Researcher: What is the target, and where does the binder sit?

Modeller: It is a cupin from Xanthomonas, and the site spans several strands and neighbouring loops. All structures and binding effects here are predictions; none are measured.

Researcher: The target sequence is: MSGAPRVLRARAFTGSRAWEALPVALLDGIGVRIHWTDQPYVWHVNDGQEVFVVLDGQVQMRWRVHGVEQAALLQAGDLFHAPEGTEHVAHPQGPARVLVVERDGSP

The starting minibinder, of 75 residues, is: MLTFEEMVRRLVRRFRRGLASMSRDELRDFLEMQAGRPPGYSPESRALHNFFASLVRDDELLERFIDEIREELAR

Folding the sequences together gives this model.
Amino acid sequence: MSGAPRVLRARAFTGSRAWEALPVALLDGIGVRIHWTDQPYVWHVNDGQEVFVVLDGQVQMRWRVHGVEQAALLQAGDLFHAPEGTEHVAHPQGPARVLVVERDGSP
Amino acid sequence: MLTFEEMVRRLVRRFRRGLASMSRDELRDFLEMQAGRPPGYSPESRALHNFFASLVRDDELLERFIDEIREELAR
């Protein structure tokens, strides 16, 4: 039965490669997953909303507003909300674990 | 679920800036990374995973996909 309750210990999750994902749940089309990473992702544009939560470590988030790059350092417990159309990229500062909430199947 | 051409357009729409700055080798590595991510729970996410997994297992298909991404970036 794939529906049994479970405890996930994010700080114990270490991927074999950057951005390795641990799927957590599907909530009416919205995917919830944990990533482990120590490498930057790729500049991309959301085609829906995203919530990005730092669970462990630190992440510098970079995003653009009208072509101007912004940046903020996110500590564990901080989150970034990306409305649809937000161009952004995450830069972990050493190993990090993050929770990503967005439409399931987003690359 | 998506045609070859539709997937190229969706990736370019989503990753234009990132993809435009990549060498061919970096683009290959990017596609390998996508294929290495486990699927989510939905049939759509499984289909997406299977698409990338099939792509990276066939060198000819992978190279054609990269060519098409580059063509789309140039439009």

Call the best design so far the parent. Does F to L at position 15, with M to R at 22 and E to F at 32, outperform it?

Modeller: No, it is predicted to underperform badly. In the parent, F15 on the first helix nestles against target Y41, V42, H44 and P107, M22 meets target V42, and E32 has no lasting contact. The variant has no reliable placement, and no single substitution can be blamed.

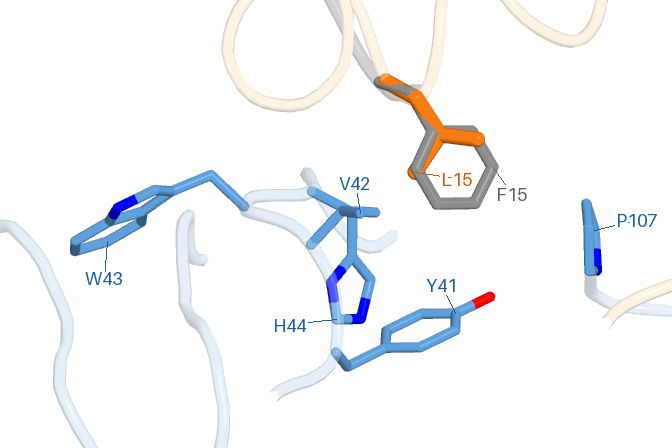
F to L at position 15, with the old side chain gray, the new one orange, and target residues including Y41, V42, H44 and P107 blue. Here and below, any dashes link polar atoms that lie close in one sampled model; a bond that most other predictions lack is treated as absent in the text.

Researcher: Up, down or flat: binding after F to Q at position 15, Y to F at 41 and L to V at 48?

Modeller: Far down, by prediction. Besides F15, this alters the binder's loop residue Y41, which lies along target P23 to L26, and L48, which rests on target G105. The resulting complex is too uncertain to interpret.

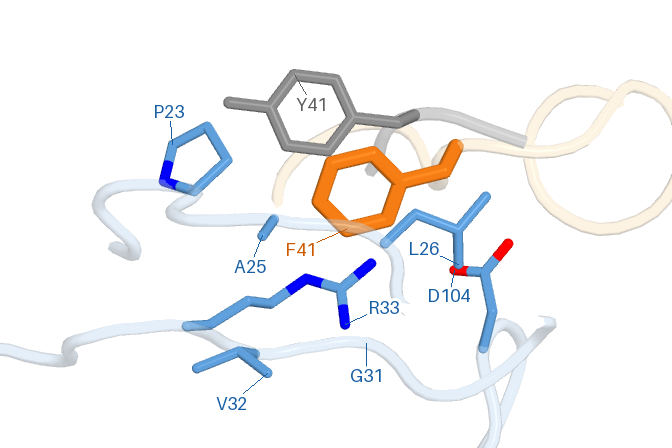
Y to F at position 41, near target P23, A25 and L26.

Researcher: Does R to K at position 14, with G to E at 36 and S to H at 42, favour or disfavour binding?

Modeller: It disfavours predicted binding. K14 keeps the arginine's contacts and adds a hydrogen bond to target N46, while E36 gains a salt bridge to target R17. However, H42 loses serine's side-chain bond to target D104, and bonds to target Y41 and P23 disappear elsewhere. Those losses may outweigh the gains.

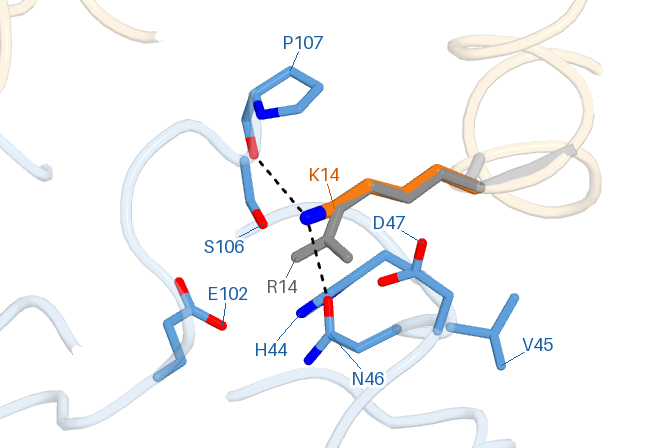
R to K at position 14, near target H44, V45, N46 and P107.

Researcher: Does F to W at position 15 outperform the parent?

Modeller: No, its computed binding is far worse, with no dependable bound structure. Tryptophan is still aromatic, but may be too large for the space phenylalanine fills.

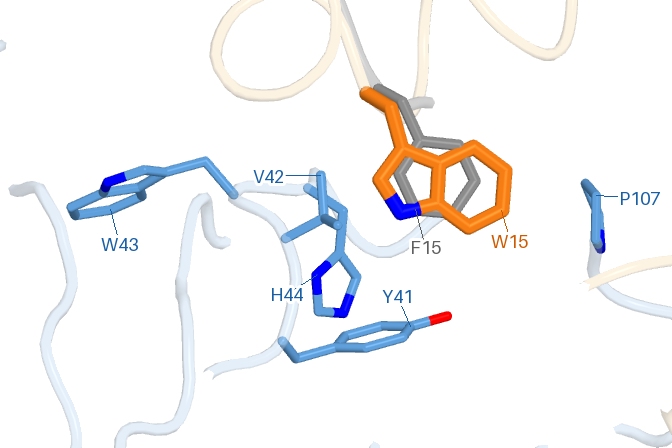
F to W at position 15, near target Y41, V42, H44 and P107.

Researcher: Is binding up, down or flat after M to I at position 33?

Modeller: Down, in the prediction. M33, on the second helix, leans against target Y41, whereas isoleucine only grazes target R17. The shorter, branched chain probably lacks methionine's reach.

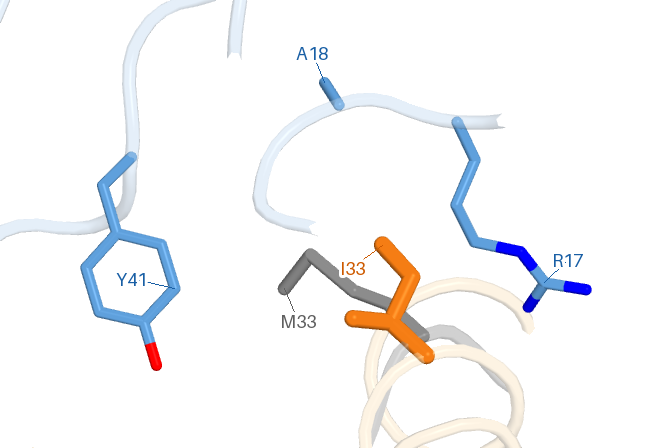
M to I at position 33, near target R17, A18 and Y41.

Researcher: Does P to K at position 39 favour or disfavour binding?

Modeller: It favours predicted binding and joins the parent. Proline only brushes target P23, while lysine lies against target A21 and R33 and hydrogen bonds to the P107 backbone. Binder R37 also trades a bond to target Y41 and proximity to target R33 for a salt bridge with target E20. These gains apparently outweigh placing lysine near a positive charge.

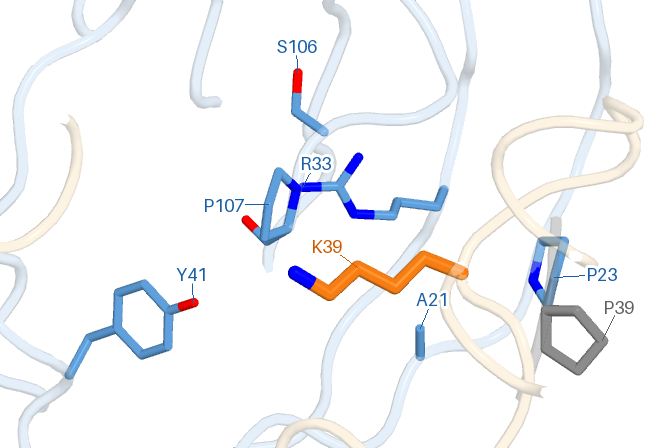
P to K at position 39, with the old binder overlaid on the new pose, near target A21, R33 and P107.

Researcher: Does R to W at position 17 outperform this new parent?

Modeller: No, it is expected to underperform. Binder R17 contacts target W43 and R64 and forms a salt bridge with E87; tryptophan touches only E87. Its rigid bulk may fit this spot poorly.

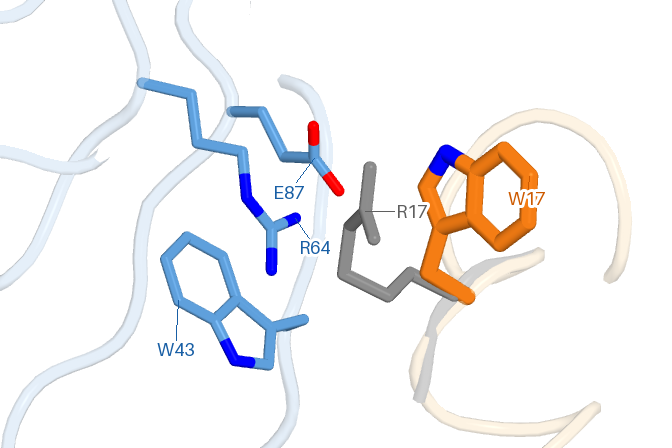
R to W at position 17, near target W43, R64 and E87.

Researcher: Up, down or flat after F to P at position 4, R to A at 17 and R to A at 28?

Modeller: Flat, as modelled, so the parent stays. Positions 4 and 28 have no stable contact before or after. A17 hardly reaches target W43, R64 and E87, suggesting that the arginine's salt bridge is dispensable, perhaps offset by repulsion from R64.

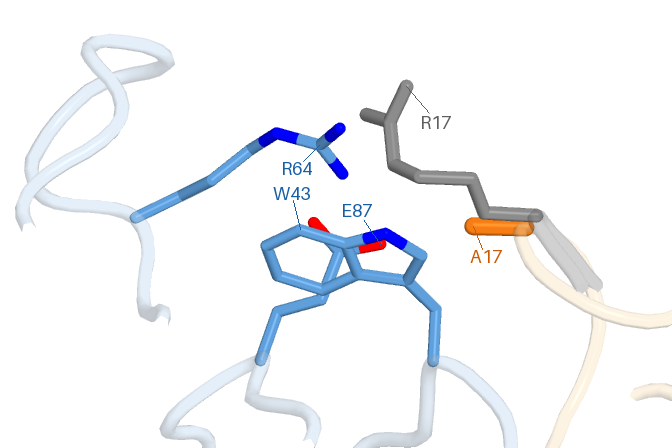
R to A at position 17, near target W43, R64 and E87.

Researcher: Does Y to A at position 41 favour or disfavour binding?

Modeller: It disfavours computed binding. The binder's tyrosine covers target P23 to L26 and hydrogen bonds to target R6 and the P23 backbone. Alanine loses all this, and neighbouring S42 loses some contact with target D104. The ring probably anchors the loop.

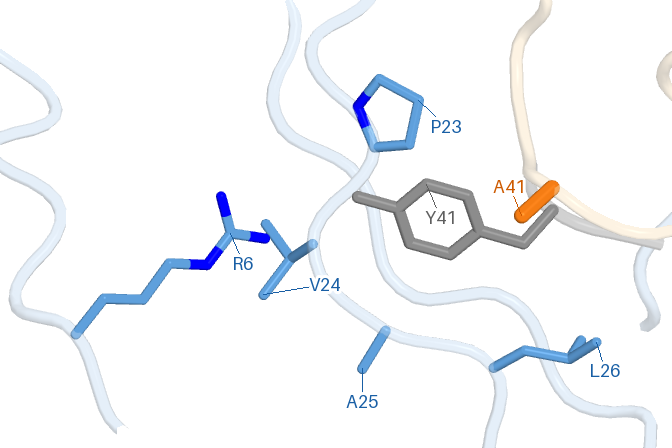
Y to A at position 41, near target R6 and P23 to L26.

Researcher: Does R to F at position 14, with F to L at 15 and Q to F at 34, outperform the parent?

Modeller: No, it is predicted to fall far short, and cannot be placed convincingly. In the parent, Q34 is peripheral, but R14 and F15 both meet target H44 and P107. Leucine at 15 again accompanies a large drop, though not in isolation.

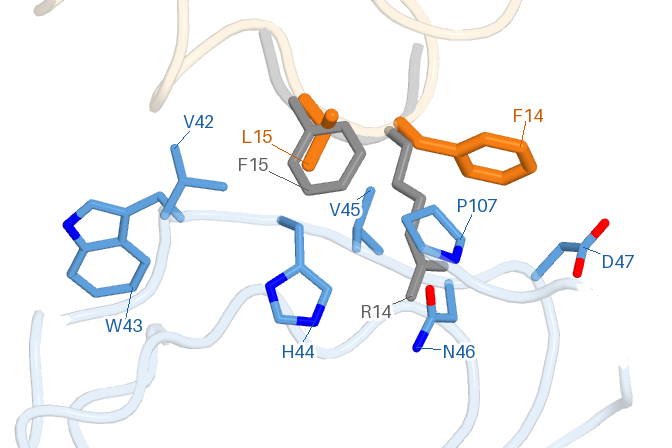
R to F at position 14 and F to L at 15, near target V42, H44, V45 and P107.

Researcher: Up, down or flat after F to Y at position 15?

Modeller: Predicted binding is down. Tyrosine keeps phenylalanine's packing and adds hydrogen bonds to target Y41 and the P107 backbone, so local contacts do not explain it. The cost may lie in the binder's loop, where R37 loses target E20 and K39 loses target A21.

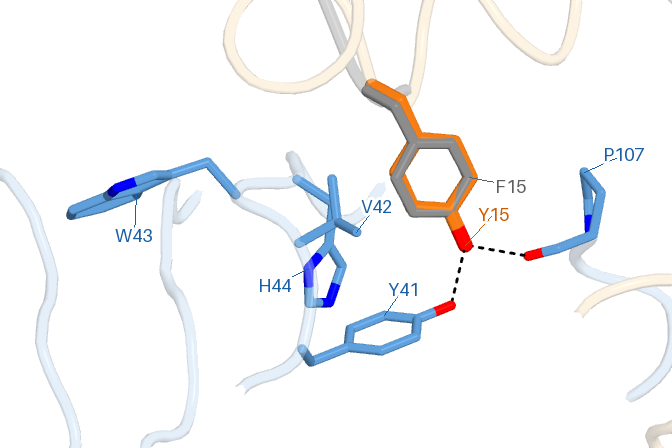
F to Y at position 15, near target Y41, V42, H44 and P107.

Researcher: Does R to K at position 14, with F to Y at 15 and R to A at 17, favour or disfavour binding?

Modeller: It favours modelled binding, and all three carry forward. K14 gains hydrogen bonds to target N46 and S106, Y15 bonds to target Y41 and P107, and A17 removes a positive charge beside target R64, along with the salt bridge. This time R37 and K39 keep their contacts. Since tyrosine alone fares worse, the benefit seems to depend on the accompanying substitutions.

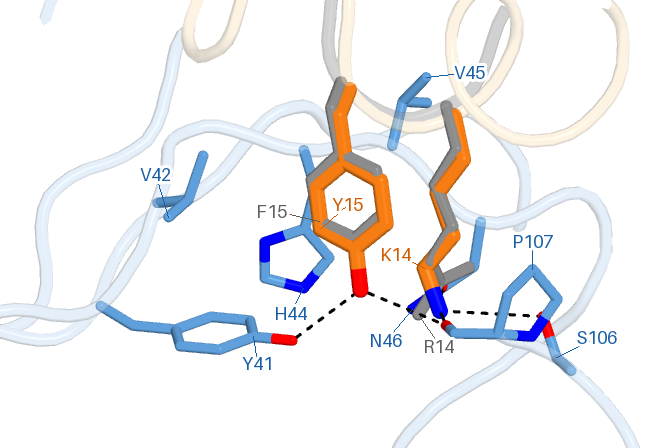
R to K at position 14 and F to Y at 15, near target Y41, H44, N46, S106 and P107.

Researcher: Does Y to F at position 41, with L to Q at 48 and L to A at 62, outperform that parent?

Modeller: No, it underperforms in the prediction. F41 still covers the target strand but loses tyrosine's hydrogen bonds. L48 lies across target G105 to P107, whereas glutamine bonds to the G105 backbone and retains packing only with P107. Position 62 stays off the interface. This trial cannot separate their effects.

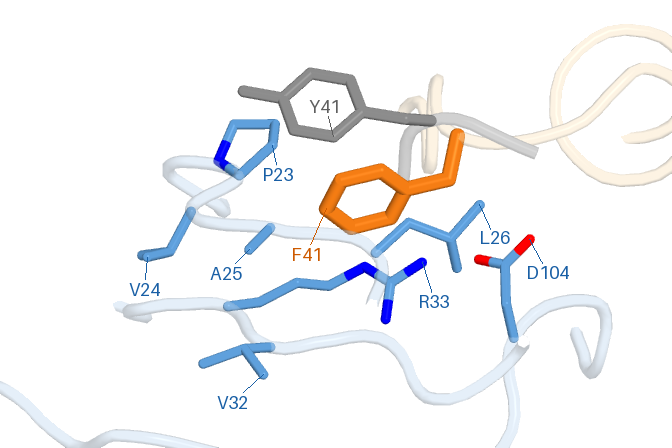
Y to F at position 41, near target P23 to L26.

Researcher: Up, down or flat after L to F at position 11, Y to K at 15 and D to W at 29?

Modeller: Sharply down, as computed. The binder shifts, with F11 still against target P107 and W29 newly reaching target Q39 and P40. K15 keeps only a bond to the P107 backbone, and K14 loses target H44, N46 and P107. Removing the ring at 15 is a plausible cause.

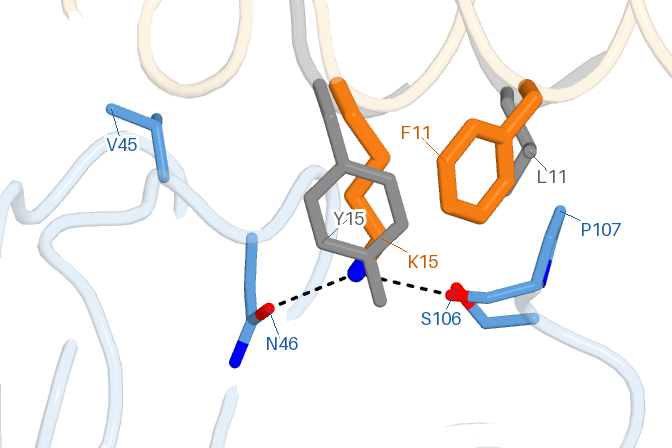
Y to K at position 15 and L to F at 11, with the old binder overlaid on the new pose, near target V45, N46, S106 and P107.

Researcher: Does Y to F at position 41 alone favour or disfavour binding?

Modeller: It is predicted to do neither, so tyrosine stays. Phenylalanine drops the hydrogen bonds but still covers target P23 to A25, suggesting that the ring matters most. It also points to position 48 or 62 for the earlier drop.

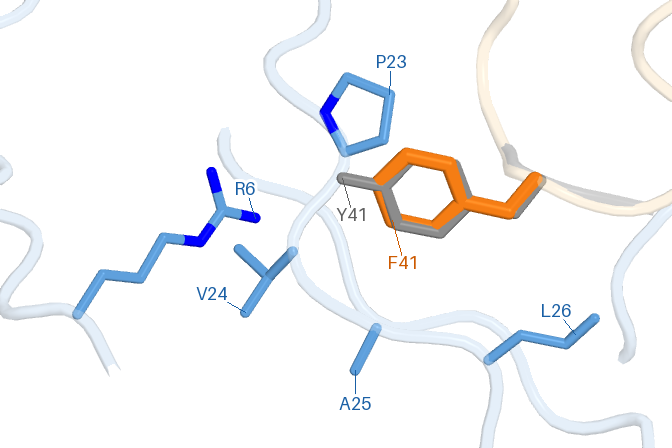
Y to F at position 41, near target R6 and P23 to L26.

Researcher: Does A to E at position 53 outperform the parent?

Modeller: No, modelled binding is weaker. Neither side chain, on the third helix, steadily touches the target. Binder K39 loses target A21 and R33, which suggests an indirect effect, but the contacts do not show how.

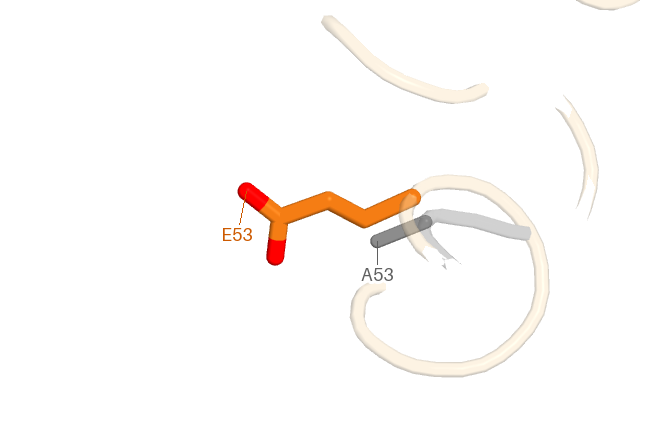
A to E at position 53, with no target residue close enough to draw.

Researcher: Up, down or flat after P to F at position 38?

Modeller: Down, by prediction. Proline skims target P23, while phenylalanine settles against target S106 and P107. Meanwhile K14 loses its bond to target N46, and K39 loses target A21. Proline may help by holding the loop in shape.

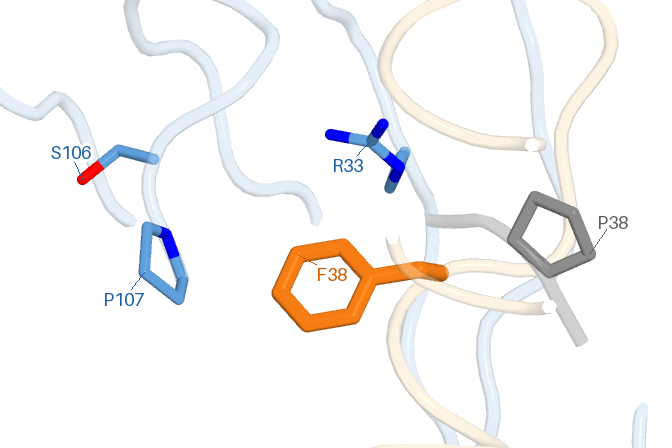
P to F at position 38, near target R33, S106 and P107.

Researcher: Which design is best overall?

Modeller: The one with R to K at position 14, F to Y at 15, R to A at 17 and P to K at 39. It is predicted to bind far better than the start, with a confidently modelled interface.

Its sequence is: MLTFEEMVRRLVRKYRAGLASMSRDELRDFLEMQAGRPKGYSPESRALHNFFASLVRDDELLERFIDEIREELAR

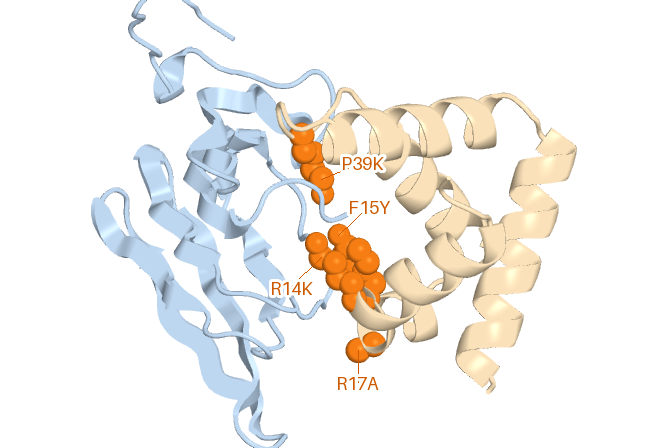
The whole final complex, with the target pale blue, the binder pale orange and the changed side chains as orange spheres.

Researcher: What does this target want from a binder?

Modeller: The predictions favour aromatic anchors at binder positions 15 and 41. Position 15, against target Y41, V42, H44 and P107, suits phenylalanine, or tyrosine when accompanied by K14 and A17. Position 41 takes either ring along target P23 to A25.

Around these, they favour lysine at 39 reaching target A21 and P107, methionine at 33 and proline at 38. The best design also keeps serines at 42 and 45 bonded to target D104, and leucine at 48 across target G105 to P107.

They disfavour tryptophan at 15 or 17, alanine at 41 and glutamate at 53. Every combination that removes the ring at 15 also fares far worse, so non-aromatic side chains are probably best avoided there.